# Variants of an antibody Fv against a DksA/TraR zinc finger protein

The target is a bacterial zinc finger DksA/TraR C4-type domain-containing protein.

Target sequence: MDSLAREARDALVQRGERLRSRARPPPSVPEPGSLLSEAERQELLDIDAALQRIAGGQFGRCERCGGAMGRHRLRAIPEARYCMTCATLGR

Starting Fv, numbered sequentially along each chain: VH: EVQLLESGGGLVQPGGSLRLSCAASGFTFSDYIMSWVRQAPGKGLEWVSSIAWKGGLAYYADSVKGRFTISRDNSKNTLYLQMNSLRAEDTAVYYCARELILVKGSSRYLDVWGQGTTVTVSS VL: QAVLTQPASLSASPGASASLTCTLRSGISVYLHNIYWYQQKPGSPPQYLLRYFSDSNKQQGSGVPSRFSGSKDASANAGILLISGLQSEDEADYYCMILYNIRLVFGGGTKLTVL

Predicted starting complex, target first:
Amino acid sequence: MDSLAREARDALVQRGERLRSRARPPPSVPEPGSLLSEAERQELLDIDAALQRIAGGQFGRCERCGGAMGRHRLRAIPEARYCMTCATLGR
Amino acid sequence: EVQLLESGGGLVQPGGSLRLSCAASGFTFSDYIMSWVRQAPGKGLEWVSSIAWKGGLAYYADSVKGRFTISRDNSKNTLYLQMNSLRAEDTAVYYCARELILVKGSSRYLDVWGQGTTVTVSS
Amino acid sequence: QAVLTQPASLSASPGASASLTCTLRSGISVYLHNIYWYQQKPGSPPQYLLRYFSDSNKQQGSGVPSRFSGSKDASANAGILLISGLQSEDEADYYCMILYNIRLVFGGGTKLTVL
Repeated sequence: MDSLAREARDALVQRGERLRSRARPPPSVPEPGSLLSEAERQELLDIDAALQRIAGGQFGRCERCGGAMGRHRLRAIPEARYCMTCATLGR
Repeated sequence: EVQLLESGGGLVQPGGSLRLSCAASGFTFSDYIMSWVRQAPGKGLEWVSSIAWKGGLAYYADSVKGRFTISRDNSKNTLYLQMNSLRAEDTAVYYCARELILVKGSSRYLDVWGQGTTVTVSS
Repeated sequence: QAVLTQPASLSASPGASASLTCTLRSGISVYLHNIYWYQQKPGSPPQYLLRYFSDSNKQQGSGVPSRFSGSKDASANAGILLISGLQSEDEADYYCMILYNIRLVFGGGTKLTVL
């Protein structure tokens, strides 16, 4: 695993743990994750998927086109599923 | 109209190989993720493999990893599944399916399915 | 331990409603996942029905009647497919699916009988 992938894995694990810690309900909250916004719930899904891509040696691949994502994008958004082109097309 | 047509199924002995094909028509094939899903007789659906639209990224179920290879030829609008080291538990109808991604909402689902092709692995 | 568990069968009367459950494995919260539903009639491939994440984030498949709807039961950790106004043509196998990280995972399916 290269250094960018290791850096991303460590950052994503930390972010995921923080979000899950906030999602664990106190006794008065009716369901797990009720304290997270829809955007934060989506972020957690994206984090988990990125960790699976890293573990499988496919970090930095666009899920739509299969192309390599730029290292600049991956450093800023390690949980990114799509390259810049596919993300801006909206489909 | 969007259509997917699988072919290449048949009877094969354990340890054998088969190559399935899926001919696509009615849409721009190179714009879509494609998937294989199988269904053993009397059983439920099992995802097998998916491949990105340019073929640079493929995913496999643990049950087939290392034995099956998904590929595509966008110039022929055709999806393939090379199945090696076949086992009795690989006996199933194999469906070709088109995967639709909606980037907003991170939605991914199989919106068009073929009719399926039957693979039987038995002595 | 199956990722998704569905009851094997369910029966309901014409005109009634059927509530089909898709229970996620302990440790996987239904609240955090899109739940996708597919219908399969005998001798035919599956067809996509709908996806449910929340009331504000859901999607009906093309041509799928509005009497099909999705929801979630957080106390049971389950996705729900509700079919109201049951018709004989709704008799089919129903599969739930989630995107579990990067993999598509199906439930075992429920056979709905309309009596």

All structures and binding outcomes described here are computed predictions, and none is a laboratory measurement.

## 1. VL Phe53Tyr

VL Phe53, in CDR-L2, rests against Glu38 and Arg41 of a target helix. Changing it to tyrosine is predicted to boost binding greatly, and the variant becomes the incumbent, the design on which further changes are made. Tyrosine touches the same pair, while VH Trp53 and VL Tyr31 each lose a hydrogen bond to the target backbone. A hydroxyl may suit these charged neighbours, but the contacts do not explain so large a gain.

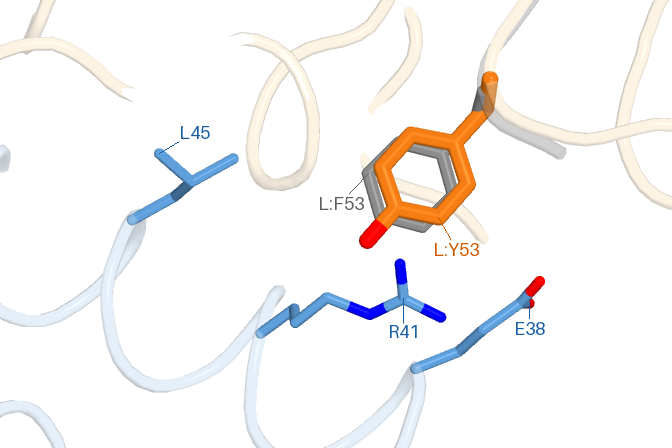
VL Phe53Tyr, with the old side chain in gray, the new one in orange, and target Glu38, Arg41 and Leu45 in blue. Here and below, any dashes link polar atoms that lie close in one sampled model; the text follows the consensus of the predictions, so the two can differ.

## 2. VH Ile33Val

Valine shortens VH Ile33, a CDR-H1 residue lying against target Arg64. Predicted binding is much weaker, and the incumbent stays. No reliable pose emerges, so it is unclear why one methyl group matters so much in this design.

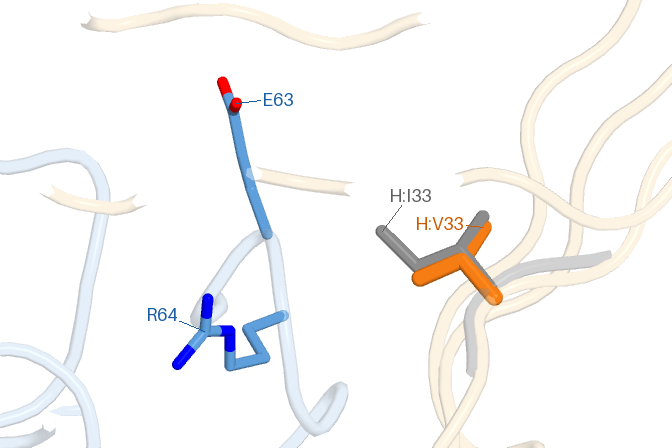
VH Ile33Val laid onto the earlier pose, beside target Glu63 and Arg64.

## 3. VL Tyr53Ile

Isoleucine replaces the VL Tyr53 ring that meets target Glu38 and Arg41. The variant underperforms in silico and is set aside. Isoleucine touches only Arg41, although VL Ser56 gains a hydrogen bond to Glu38. A wholly nonpolar side chain may be a poor match for this charged pair.

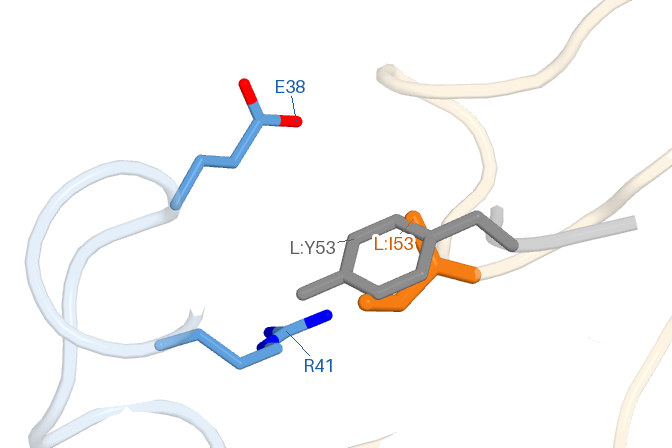
VL Tyr53Ile with target Glu38 and Arg41.

## 4. VL Ser29Gly and VL Tyr31Asn

Both changes fall in CDR-L1, where Ser29 has no consistent target contact and Tyr31 only grazes target Pro32 and Arg41. The modelled interaction gets far weaker, and neither change is kept. The complex has no dependable pose, and the two effects cannot be separated.

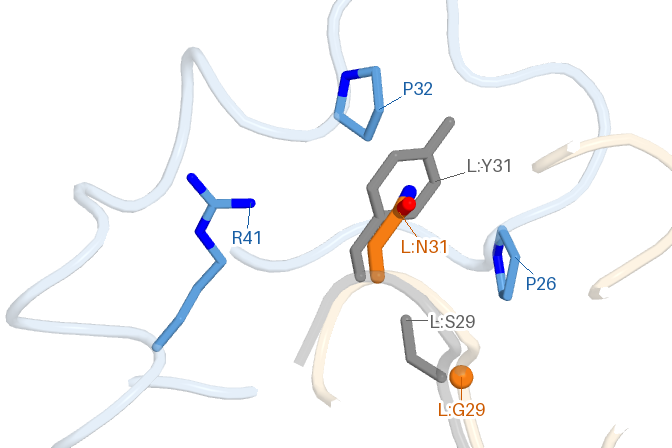
VL Ser29Gly and Tyr31Asn superimposed on the earlier pose, with target Pro26, Pro32 and Arg41.

## 5. VL Tyr31Met

VL Tyr31, with its faint contacts to target Pro32 and Arg41, now changes alone, to methionine. This is predicted to diminish binding sharply, so tyrosine remains. The variant cannot be placed with confidence. The ring may help shape CDR-L1, since its sparse target contacts do not account for the loss.

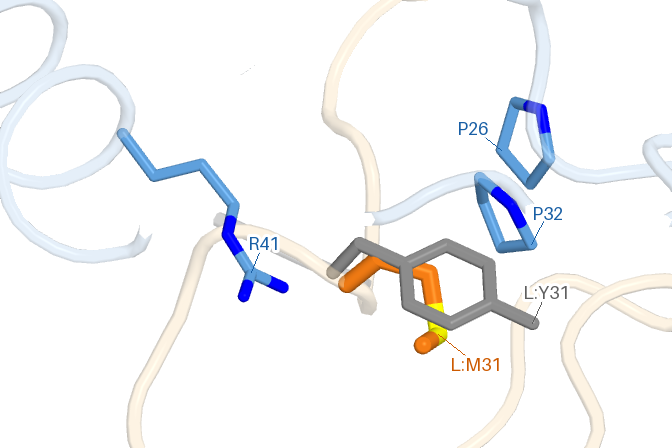
VL Tyr31Met laid onto the earlier pose, with target Pro26, Pro32 and Arg41.

## 6. VH Trp53Ala

VH Trp53, in CDR-H2, covers target Arg64, Cys65 and Leu89, and its backbone hydrogen-bonds to that of Arg64. The alanine variant outperforms the incumbent in silico and replaces it.

The backbone bond survives, the VH Asp31 backbone gains a bond to Arg64, and VH Ile101 reaches target Arg91. VH Gly56 loses its bond to target Arg61, and VL Ile102 leaves target Ala49. Removing the bulky indole may let VH settle more comfortably around the target's Arg64 loop.

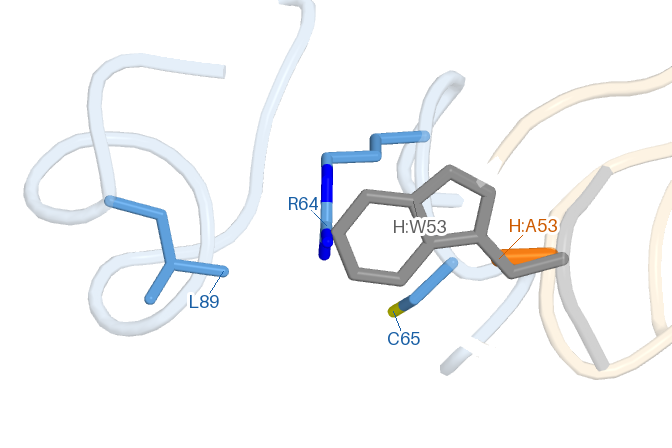
VH Trp53Ala with target Arg64, Cys65 and Leu89.

## 7. VL Asn57Asp and VL Leu99Phe

VL Asn57, in CDR-L2, hydrogen-bonds to target Glu38, while VL Leu99, in CDR-L3, brushes target Arg81. With aspartate and phenylalanine in their places, the Fv is expected to be a much weaker binder and is not retained.

Asp57 trades the hydrogen bond for a negative charge near Glu38, whereas Phe99 still only brushes Arg81. VH Leu57 loses contact with target Glu63, as does VL Leu32 with target Leu45. Charge repulsion is plausible, but neither change is tested alone.

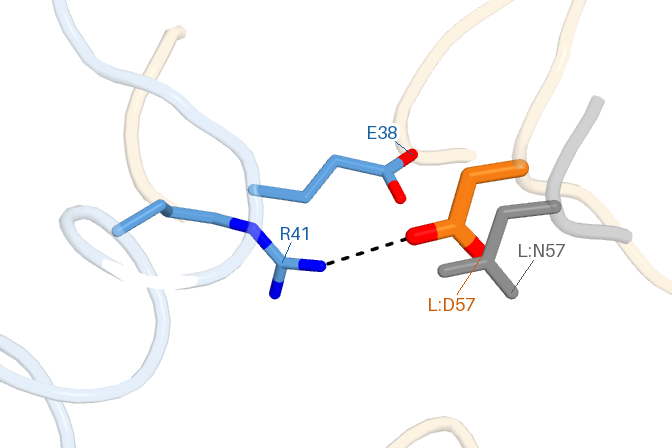
VL Asn57Asp with target Glu38 and Arg41.

## 8. VH Ala52Asp

Aspartate replaces VH Ala52, whose methyl group in CDR-H2 sits against target Cys65. Predicted binding is far weaker, leaving the incumbent in place. There is no trustworthy pose to inspect, but the site may be too tight for a larger, charged group.

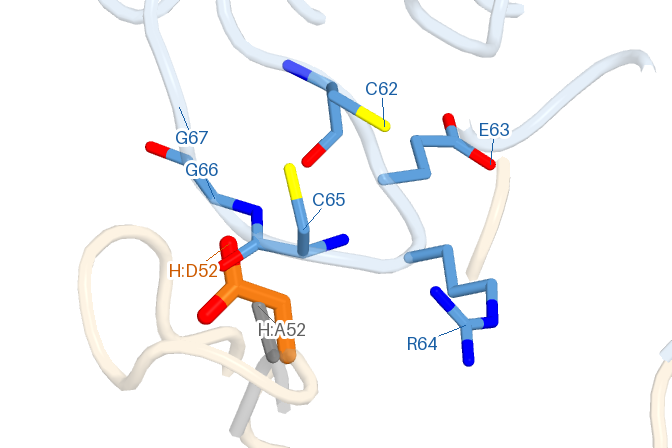
VH Ala52Asp superimposed on the earlier pose, beside target Cys62 through Gly67.

## 9. VH Ala53Ser

Serine adds a hydroxyl to VH Ala53, which holds target Arg64 backbone to backbone. The modelled interaction is essentially unchanged, and alanine stays. Serine keeps that bond and adds a side-chain bond to the Arg64 backbone, while VH Ile101 loses target Arg91. Either small residue seems to serve.

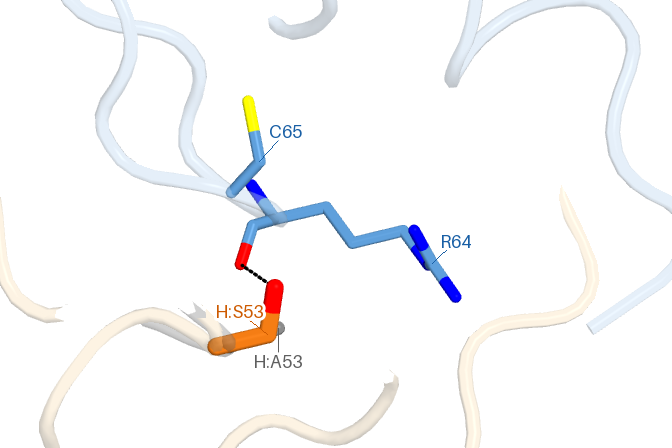
VH Ala53Ser with target Arg64 and Cys65.

## 10. VH Ile33Leu

VH Ile33, still against target Arg64, changes to its isomer leucine. The variant roughly matches the incumbent in silico without displacing it. Leucine preserves the contact, which may explain the tolerance. Elsewhere, VH Val103 gains target Gly90 and VH Arg108 no longer lies near the like charge of target Arg81, but VH Ile101 and VL His33 lose target Arg91 and Leu45, respectively.

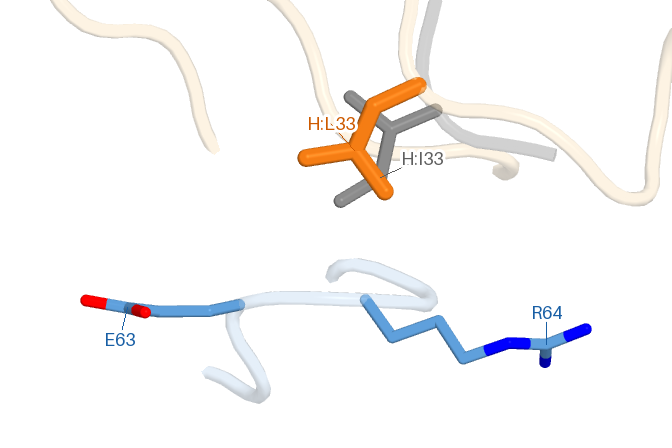
VH Ile33Leu with target Glu63 and Arg64.

## 11. VL Tyr53Thr

Threonine takes the place of VL Tyr53 against target Glu38 and Arg41. Predicted binding is about the same, and tyrosine is retained. Threonine merely skims Glu38, and the contacts of VH Leu57 with target Glu63 and VL Leu32 with target Leu45 disappear. The contacts do not explain the tie. A hydroxyl may matter more here than a ring, although phenylalanine and isoleucine were assessed with VH Trp53 still present.

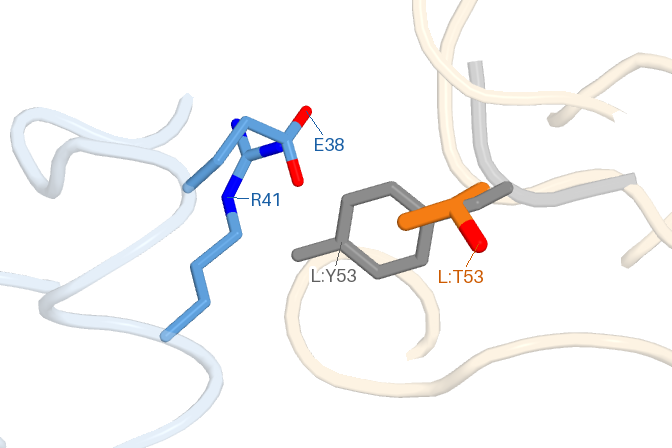
VL Tyr53Thr with target Glu38 and Arg41.

## 12. VH Ala52Met

VH Ala52, next to target Cys65, becomes a long, uncharged methionine. The modelled interaction gets much weaker, and the change is dropped.

Methionine spreads across target Glu63 through Gly66, and VL Tyr31 reaches target Ser34. However, the VH Ala58 backbone loses its bond to target Gln58, while VH Leu57 and VL Leu32 leave target Glu63 and Leu45. Taken with aspartate, this suggests that extra bulk here disturbs the wider fit, even when it adds local contact.

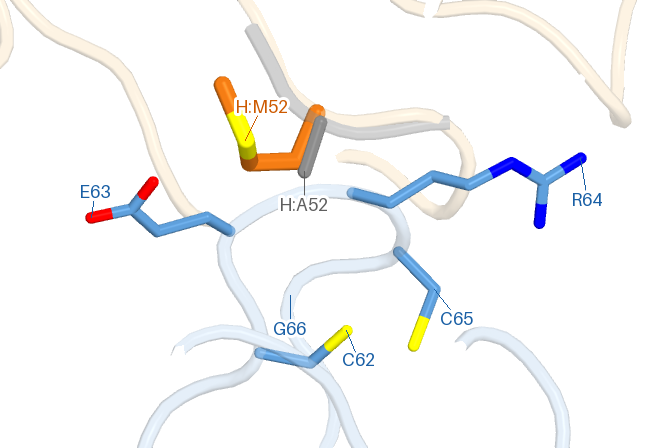
VH Ala52Met with target Cys62 through Gly66.

## 13. VH Ala53Trp and VH Leu57His

Tryptophan returns at VH Ala53, the backbone partner of target Arg64, and histidine replaces VH Leu57, which lies along target Gln58, Arg61 and Glu63. This CDR-H2 pair underperforms heavily in silico and is discarded. No credible pose results. Tryptophan is already disfavoured relative to alanine, and losing leucine's nonpolar surface may add to the cost.

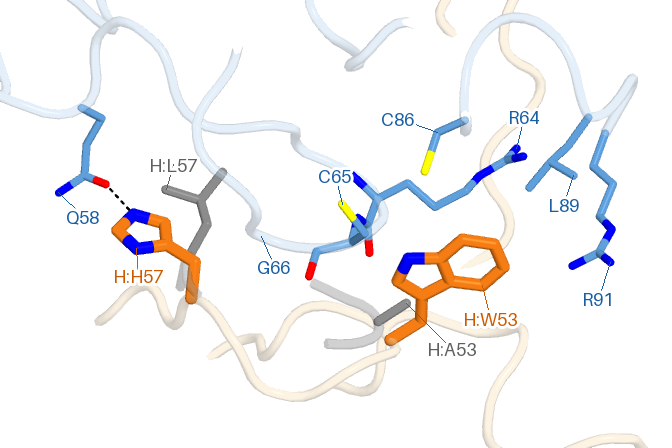
VH Ala53Trp and Leu57His with target residues including Gln58, Arg64 and Cys65.

## 14. VH Lys54Phe and VL Leu32Tyr

Aromatic residues replace VH Lys54 in CDR-H2, which touches target Cys65 and bonds to its backbone, and VL Leu32 in CDR-L1, which meets target Arg41 and Leu45. Predicted binding hardly moves, so the incumbent stands.

Phe54 keeps both Cys65 interactions, as might be expected where the bond comes from the main chain. Tyr32 extends its contacts to target Leu36 and Leu44, and VL Tyr53 gains a hydrogen bond to Arg41. The added contact brings no net benefit, though the changes could offset each other.

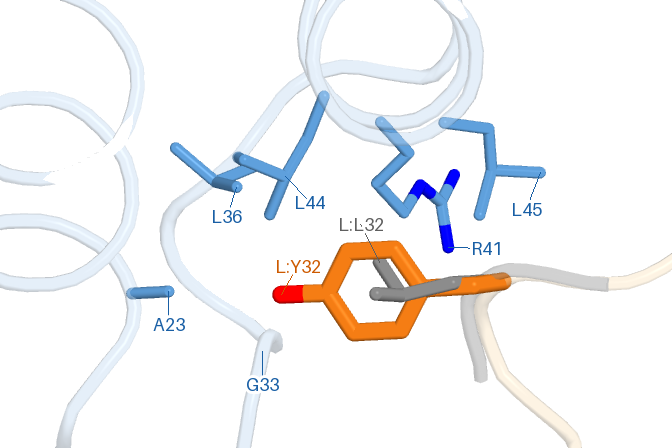
VL Leu32Tyr with target residues including Leu36, Arg41, Leu44 and Leu45.

## 15. VH Gly55Arg

Arginine replaces VH Gly55, a CDR-H2 residue that scarcely reaches target Cys65. The variant is expected to bind about as well as the incumbent and is not adopted. Arg55 bonds to Cys65 backbone to backbone and touches target Gly66, while VH Leu57 exchanges target Glu63 for Gly66. The loop appears to redistribute its contacts without improving the fit.

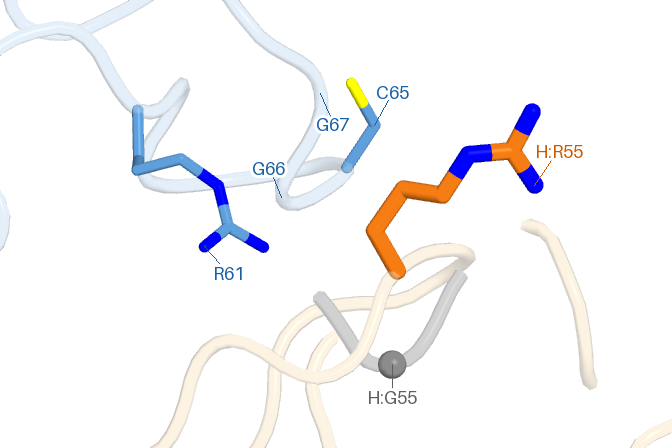
VH Gly55Arg with target Arg61, Cys65, Gly66 and Gly67.

## 16. VH Ile33Val and VL Asn101Ser

Valine again replaces VH Ile33 against target Arg64, and serine replaces VL Asn101, a CDR-L3 residue touching target Asp48, Ala49 and Gln52. Predicted binding is stronger, and this variant becomes the incumbent.

Valine keeps the Arg64 contact, while serine only grazes those helical residues and target Arg81. VH Tyr59 gains contact with target Arg53 and a hydrogen bond to target Glu63, and VL Tyr53 bonds to target Arg41. The smaller side chains may allow the Fv to reseat, but neither earns the credit alone. Valine's poor showing in variant 2, alongside VH Trp53 and VL Asn101, suggests that its effect depends on the rest of the design.

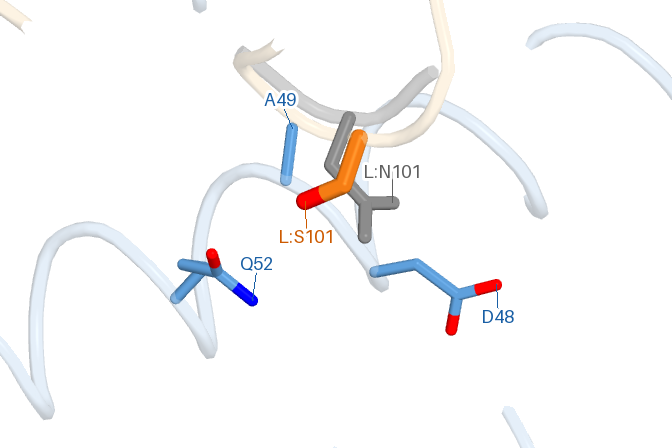
VL Asn101Ser with target Asp48, Ala49 and Gln52.

## What the predictions favor

Variant 16 is the best design overall, carrying VH Ile33Val, VH Trp53Ala, VL Phe53Tyr and VL Asn101Ser. Its interface is modelled with confidence, and its predicted binding is far stronger than that of the starting Fv.

Final Fv: VH: EVQLLESGGGLVQPGGSLRLSCAASGFTFSDYVMSWVRQAPGKGLEWVSSIAAKGGLAYYADSVKGRFTISRDNSKNTLYLQMNSLRAEDTAVYYCARELILVKGSSRYLDVWGQGTTVTVSS VL: QAVLTQPASLSASPGASASLTCTLRSGISVYLHNIYWYQQKPGSPPQYLLRYYSDSNKQQGSGVPSRFSGSKDASANAGILLISGLQSEDEADYYCMILYSIRLVFGGGTKLTVL

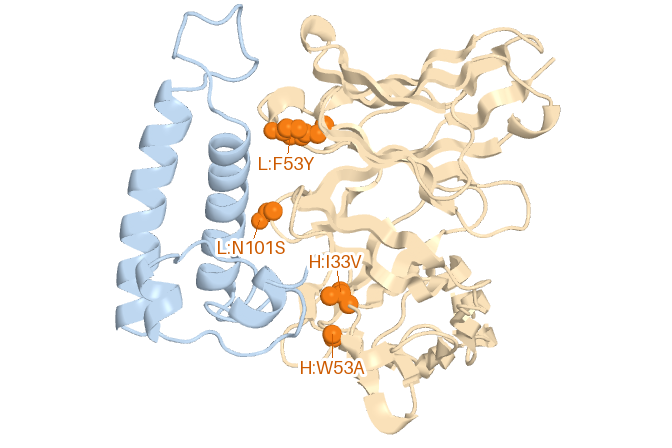
The final complex, with the target in pale blue, the Fv in pale orange and side chains that differ from the start as orange spheres.

At the target's Arg61–Gly66 loop, the predictions favor a close backbone approach, with VH Ala53 and Lys54 bonding to Arg64 and Cys65. They prefer alanine at VH 52, alanine or serine at VH 53, and an aliphatic residue at VH 33, where valine depends on context. VH Leu57, Tyr59 and Arg108 surround target Glu63, the arginine forming a salt bridge. VH Asp31 pairs with target Arg91, and VH Ile101 and Val103 offer nonpolar surface to target Tyr82.

Along the target's helical face, the predictions favor tyrosine at VL 53 beside Glu38 and Arg41, with threonine tolerated. VL Ser54 bonds to target Glu38, VL Leu32 and His33 cover target Leu45, and VL Ile102 meets target Ala49 and Gln52.

The predictions argue against bulk at VH 52, tryptophan at VH 53, purely nonpolar residues at VL 53, replacing VL Tyr31 and, less certainly, an acidic residue near target Glu38. Added contacts alone are a poor guide to stronger predicted binding.